# Nanobody design against a Spongiibacter TIGR02647 family protein

A loop isoleucine, flanked by an arginine and an aspartate, marks this site on the TIGR02647 family protein from Spongiibacter. All three CDRs of the starting 125-residue nanobody meet it, and CDR2 also lies along a neighboring helical surface. Every structure and outcome here is calculated, and none is measured.

Target sequence (possibly one domain of the protein): MRMSDSILQEIRVLSQFNPASGLEGIKVHHDADPALIAATERLFSKGIISRIDGGYLTDAGIELMRHLDSLTTVLGTHMESASLH

Starting nanobody: QVQLQESGGGLVQAGGSLRLSCAASGRTSSIRAMGWFRQAPGKEREFVATILKFSGITYYTDSVKGRFTISRDNAKNTVYLQMNSLKPDDTAVYYCAAAHDLRGGVDDPSEWEYWGQGTQVTVSS

Here is the predicted structure of the unmutated complex.
């Protein structure tokens, strides 16, 4: 078991960034799920995002996001064609 | 619309200990961080310690690491600063601060929206 719940929540925060636009930031509101807010604070403390409640990806965040995009692209691939035909 | 009240300051001999408290009241639900700054005569206000509300992550300035501990009672909206092994250089007015939002660094006083009135800590040699 190598993917902790805290890591999954950080990935959930990162997934809110629009991969098509680096100019869009995020904001995790103060009334969101406490676990998600805590994950946002951890990303801020790691220098991944620019503000305590989200903001923009830093240079380190942009680098990390490239790996997450690759992962989620593969994991999000729909298995429709092989199974249905 | 947030009020901060410090307590626990005073006079203490070098090597001694003090515990500062800061109670937050008013519209505290959106506060993301609380912390302590200090200002000695003739110096700029400097960062001491911060605690983040939801993660509990703490930050300390280098000169207090290992001697000071920040903690938070979220149910009471209160933060504490336990100050051990006090030195004369720790003499200052200590200010509690709170923020809804922080950019980049927690150590920049301009990022903090709410401030207490300050409590004097004096460490005699």
């Amino acid at each position: 078991m190598r993917m902790s719940d805290s890591i999954l929540q950080e990935i959930r925060v990162l997934s809110q960034f629009n991969p098509a636009s680096g100019l869009e930031g995020i904001k995790v509101h103060h009334d969101a799920d406490p676990a998600l807010i805590a994950a946002t604070e951890r990303l801020f403390s790691k220098g991944i995002i620019s503000r305590i409640d989200g903001g923009y990806l830093t240079d380190a965040g942009i680098e990390l996001m490239r790996h997450l995009d690759s992962l989620t692209t593969v994991l999000g691939t729909h298995m429709e064609s092989a199974s249905l035909h | 619309q947030v009020q901060l009240q410090e307590s626990g300051g005073g006079l203490v001999q070098a090597g001694g200990s003090l515990r500062l408290s800061c109670a937050a009241s008013g519209r505290t639900s959106s506060i993301r961080a609380m912390g302590w700054f200090r200002q000695a005569p003739g110096k700029e206000r400097e960062f001491v310690a911060t605690i983040l509300k939801f993660s509990g992550i703490t930050y300390y300035t280098d000169s207090v690491k290992g001697r000071f501990t920040i903690s938070r009672d979220n149910a009471k909206n209160t933060v504490y600063l336990q100050m051990n092994s006090l030195k004369p250089d720790d003499t200052a007015v200590y200010y509690c601060a709170a923020a809804h939002d922080l950019r980049g660094g927690v150590d920049d006083p301009s990022e903090w929206e709410y401030w207490g009135q300050g409590t004097q800590v004096t460490v005699s040699s």

Numbering runs sequentially along each chain, without an antibody numbering scheme, and the isoleucine is target I52. All edits are in the binder. Each candidate is compared with the parent sequence, the best design up to that point.

## The target's loops and helical face

The first candidate, G56F with D101Q, is computed to be unfavorable. Binder D101 in CDR3 forms a salt bridge with target R51 but sits near the like charge of target D53, whereas glutamine hydrogen bonds to both. Position 56 only grazes target E41 with either residue. The contacts do not explain the loss, though replacing a glycine may strain CDR2.

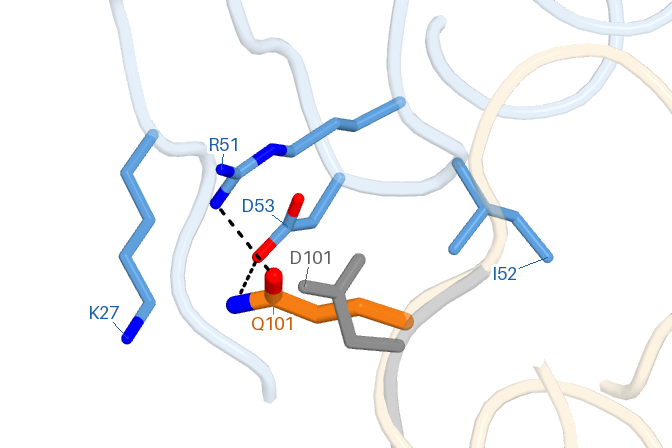
D101Q beside target R51, I52 and D53, with the old side chain gray, the new one orange and the target's residues blue. Dashes in these pictures mark polar contacts in a single prediction; the text follows the consensus of the predictions, so the two can differ.

R32K with S55L is computed to be strongly unfavorable. In the parent sequence, binder R32 hydrogen bonds to the backbone of target V28 and rests against H30, I52 and D53, while binder S55 hydrogen bonds to target E41. The candidate has no reliable pose, so its contacts are unknown. Lysine's smaller charged head and leucine's lack of a hydroxyl are both plausible causes.

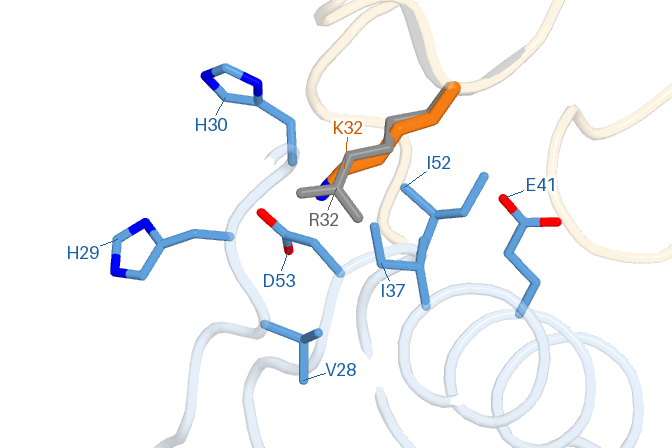
R32K laid onto the earlier design's pose, near target V28, H30, I52 and D53.

For F54Y with P109L, the computed effect is neutral. Either ring at binder position 54 covers target P34, I37, A38 and E41, and the backbone hydrogen bond to E41 persists, so the hydroxyl appears tolerated. Position 109 has no lasting target contact, although binder L102 now reaches target F44.

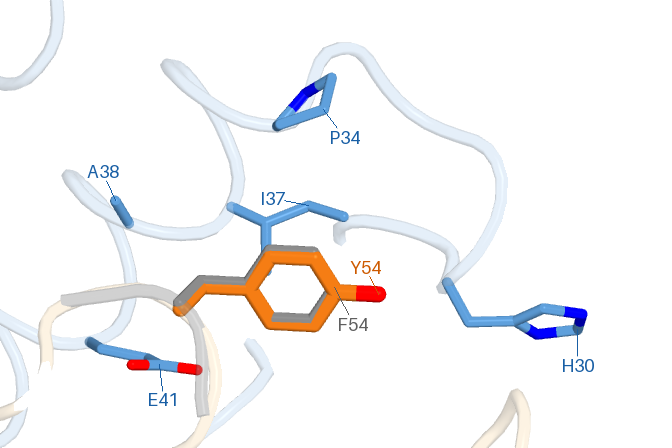
F54Y against target P34, I37, A38 and E41.

Pairing S30N with A33L is computed to be unfavorable. Asparagine leans on target H30 as serine does. Binder A33 brushes target I52, but leucine makes no stable contact, and binder R32 loses its packing against I52. The bulkier neighbor may displace that arginine, though the edits are not separated.

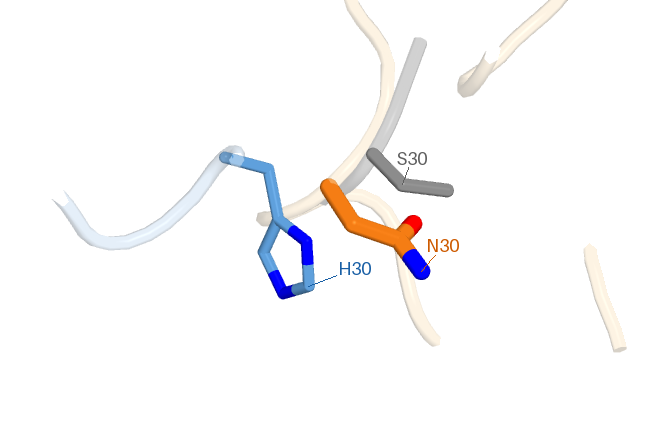
S30N next to target H30.

K53R with D101S is computed to be favorable, and this candidate becomes the parent sequence. Binder position 53 remains at the fringe of target E41. Serine at 101 gives up the salt bridge to target R51 and hydrogen bonds to D53, which the aspartate presumably repelled. Binder R32 gains a salt bridge to D53, and binder V106 meets target F44. Charge relief may contribute, but the earlier D101Q candidate also removes that charge, so it is no guarantee, and K53R may share the credit.

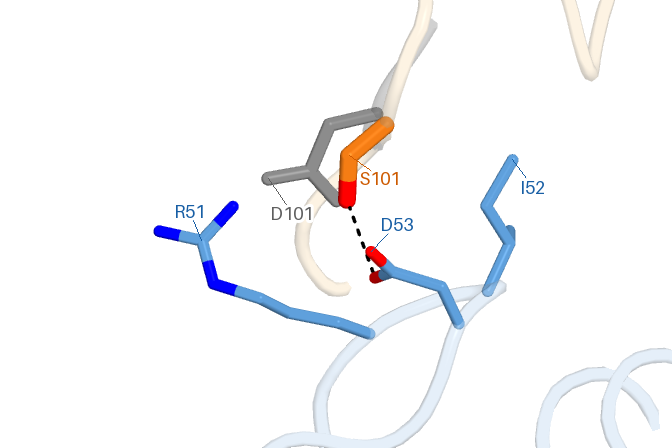
D101S beside target R51, I52 and D53.

## The hydrophobic patch at target F44 and I52

With L52Y and L102R, the computed result is strongly unfavorable. Tyrosine at binder position 52 adds target F44 to leucine's contacts with E41 and I52. Arginine at 102 keeps the backbone hydrogen bond to target I52 but loses the side-chain packing. The binder's R32 also lets go of D53, and its V106 of F44. Both edits bring polar groups to a greasy patch, which may be the cost.

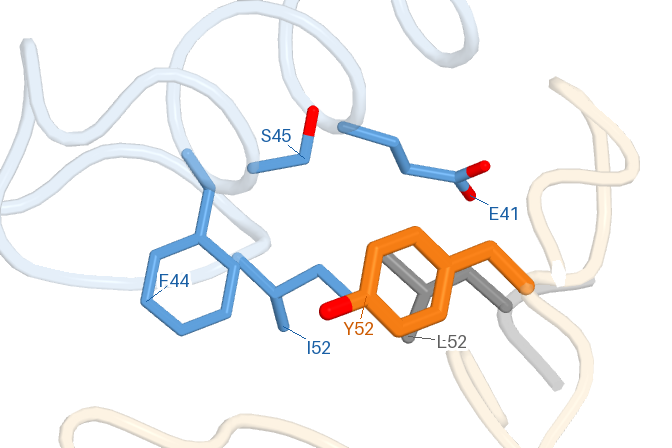
L52Y among target E41, F44, S45 and I52.

The candidate carrying L52F and F54Y is computed to be favorable, and both edits pass into the parent sequence. Binder F52 reaches target F44 while retaining E41 and I52, this time without a hydroxyl to accommodate. Binder Y54 adds packing against E41, and binder R32 gains target I37 while losing its salt bridge to D53. Since F54Y appears in an earlier neutral candidate, L52F is the likelier source of the gain, though the backgrounds differ.

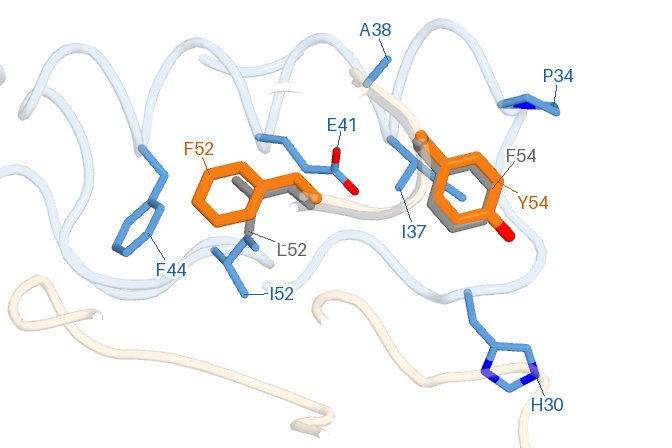
L52F and F54Y against target P34, I37, A38, E41, F44 and I52.

L102I with W112Y is computed to make no clear difference, and neither edit is kept. Like the parent's leucine, isoleucine nestles against target F44 and I52 and preserves the backbone bond to I52, suggesting that either shape fits. Binder position 112 stays off the interface.

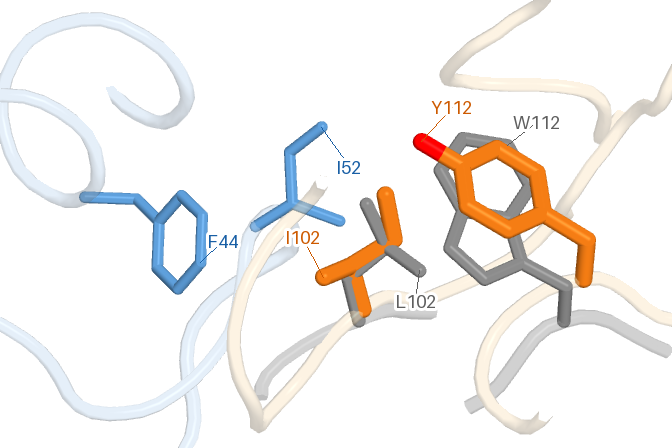
L102I and W112Y, shown with target F44 and I52.

## CDR3 and the target's charged loop

Combining Y59D with S101Q is computed to be unfavorable. In this parent sequence, binder S101 hydrogen bonds to both target R51 and D53, while glutamine only skims K27, R51, I52 and D53. Aspartate at binder position 59 loses tyrosine's faint contact with target S45. Both candidates with Q101 fare worse, hinting that a short side chain fits better, but each has a second edit.

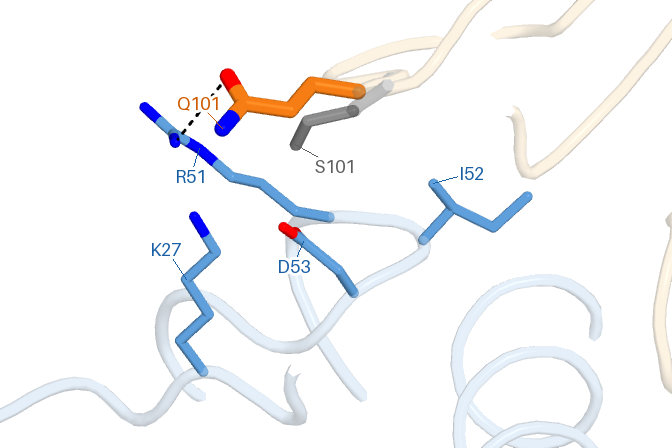
S101Q near target K27, R51, I52 and D53.

A33V with L102I comes out neutral in the computation. Valine keeps alanine's light touch on target I52, and isoleucine again reproduces leucine's contacts. A modest increase in size at binder position 33 seems acceptable.

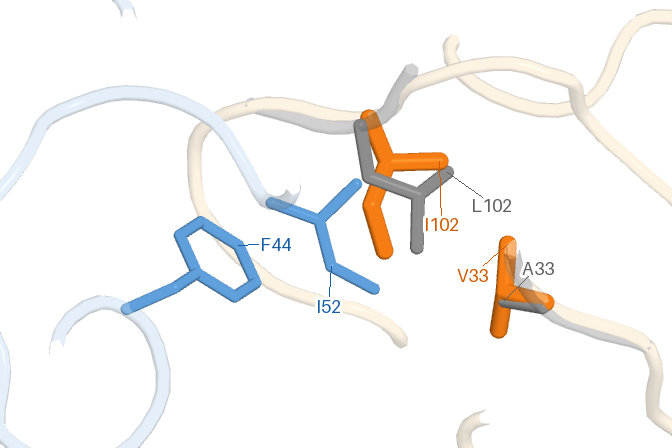
A33V and L102I, shown with target F44 and I52.

The computed outcome is also essentially unchanged for D107S with W112Y. Neither CDR3 position holds a persistent contact with the target before or after, which fits the lack of effect.

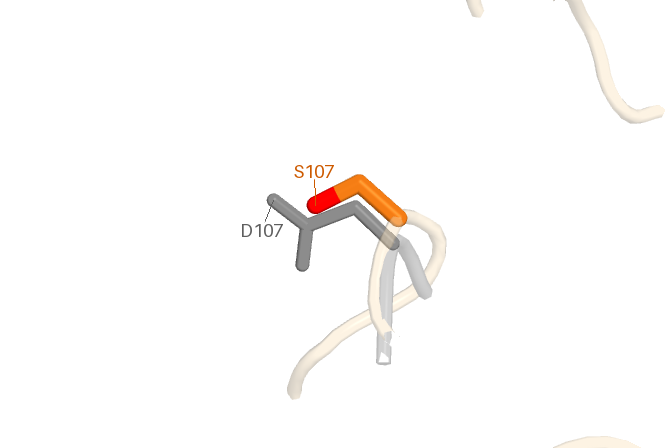
D107S, with no target residue close enough to be drawn.

## The rim at target H30, R42 and S45

S30L with I57Y is computed to be strongly unfavorable. Binder position 30 still lies against target H30, and position 57 against R42 and S45. These unchanged partners leave the loss unexplained, although both side chains grow and might crowd the rim.

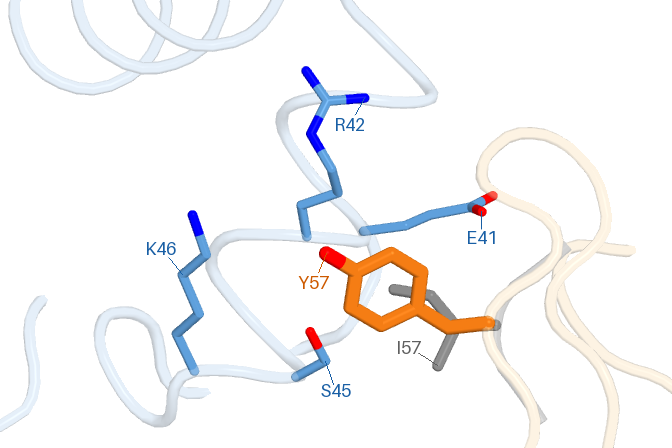
I57Y beside target E41, R42, S45 and K46.

For S30G with I57V, the computed effect is neutral. Glycine retains only a trace of the contact with target H30, and valine keeps S45 but no longer reaches R42. Binder Y59 gains a hydrogen bond to the backbone of S45, which may compensate. The parent sequence stays as it is.

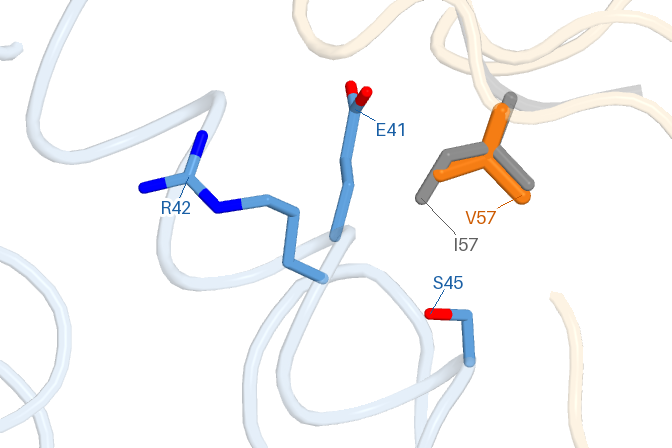
I57V beside target E41, R42 and S45.

## Around target I52 and along the helix

L102A together with E111S is computed to be unfavorable. Alanine retains the backbone bond and some packing with target I52 but falls short of F44. Binder S101 now bonds to target R51 through backbone in place of its earlier hydrogen bond. Because binder position 111 has no regular target contact, lost hydrophobic cover at 102 is the more likely cause.

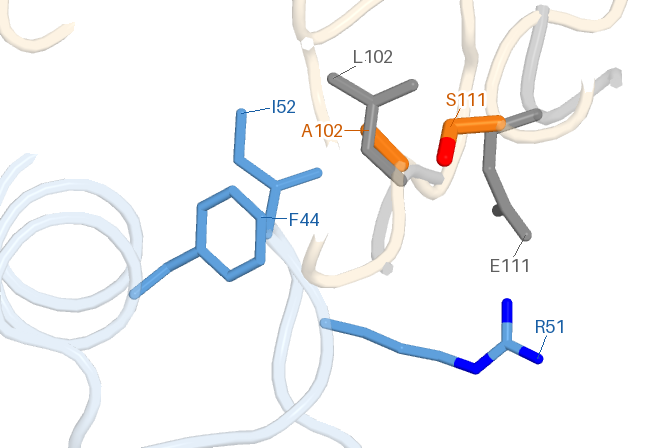
L102A and E111S, shown with target F44, R51 and I52.

The pair F52W and R103Y is computed to be strongly unfavorable. Tryptophan adds target S45 to the contacts of binder F52. Tyrosine at 103 still lies against target R51 and removes a close pairing of positive charges. Both changes look helpful, so the contacts do not account for the result. The indole may be too large, or CDR3 may depend on its arginine.

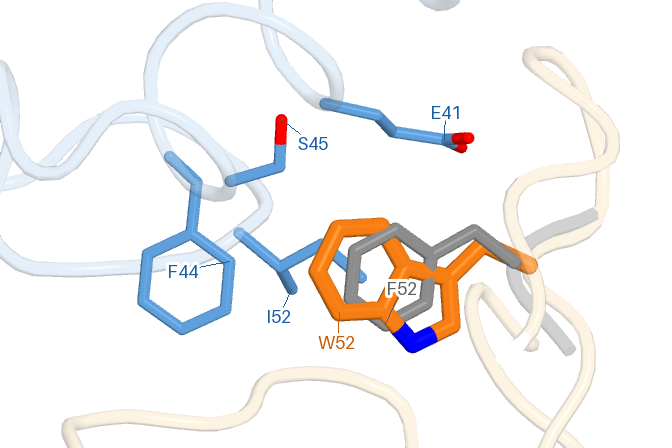
F52W among target E41, F44, S45 and I52.

R32L with R53Q is likewise computed to be strongly unfavorable. Leucine keeps target I52 and D53 but loses H30, I37 and the hydrogen bond to the V28 backbone. Binder position 53 stays marginal to target E41, though it loses a complementary charge. Together with the R32K candidate, this suggests that arginine's reach and hydrogen bonding matter at 32, without either candidate isolating it.

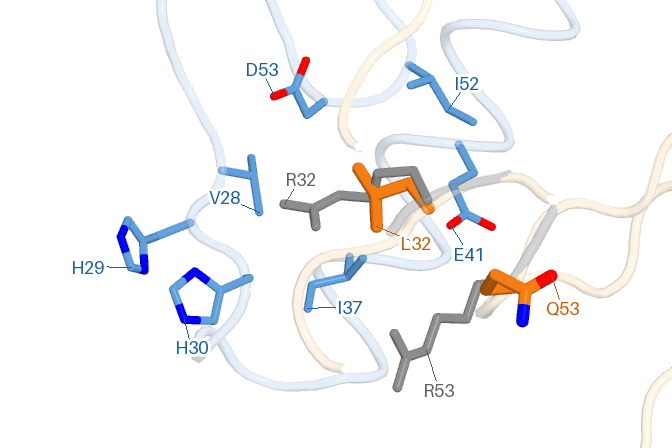
R32L and R53Q, shown with target V28, H30, I37, E41, I52 and D53.

I57L with Y59F is computed to be neither favorable nor unfavorable. Leucine keeps target R42 and releases S45, while phenylalanine at binder position 59 settles more firmly against S45. The two shifts may offset each other.

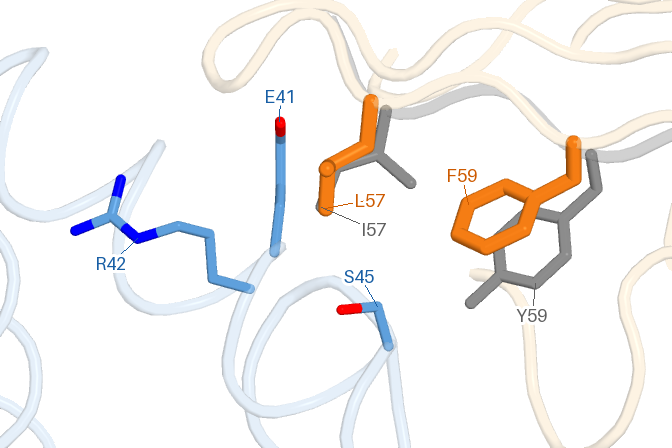
I57L and Y59F beside target E41, R42 and S45.

## What this target wants from a binder

The best design carries L52F, K53R, F54Y and D101S. It is computed to be far more favorable than the start, and its predicted interface is of moderate confidence.

Final nanobody: QVQLQESGGGLVQAGGSLRLSCAASGRTSSIRAMGWFRQAPGKEREFVATIFRYSGITYYTDSVKGRFTISRDNAKNTVYLQMNSLKPDDTAVYYCAAAHSLRGGVDDPSEWEYWGQGTQVTVSS

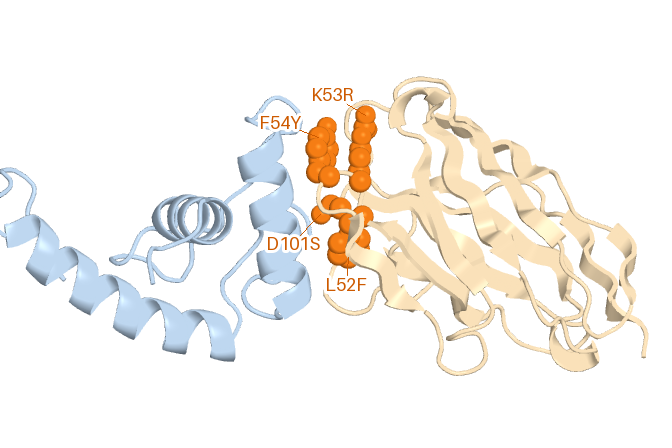
The final complex, with the target pale blue, the binder pale orange and side chains that differ from the start as orange spheres.

The predictions favor hydrophobic cover over target F44 and I52, supplied by phenylalanine at binder position 52 and leucine or isoleucine at 102, whose backbone also bonds to I52. Along the helix, they favor tyrosine or phenylalanine at binder position 54 over target P34, I37 and A38, serine at 55 to bond with E41, and a medium aliphatic residue at 57. At the target's loops, they favor arginine at binder position 32 to reach the V28 backbone and a small, neutral hydrogen-bonding residue at 101 between R51 and D53. The best design also has arginines at 53 and 103, whose individual contributions are unresolved.

The same predictions argue against replacing binder R32, putting tyrosine or tryptophan at 52, charging or shortening 102, using glutamine at 101, and adding much bulk at 30, 33 or 57. These cautions are inferences from paired edits. The edits tried at binder positions 107, 109 and 112, away from the target, bring no predicted gain.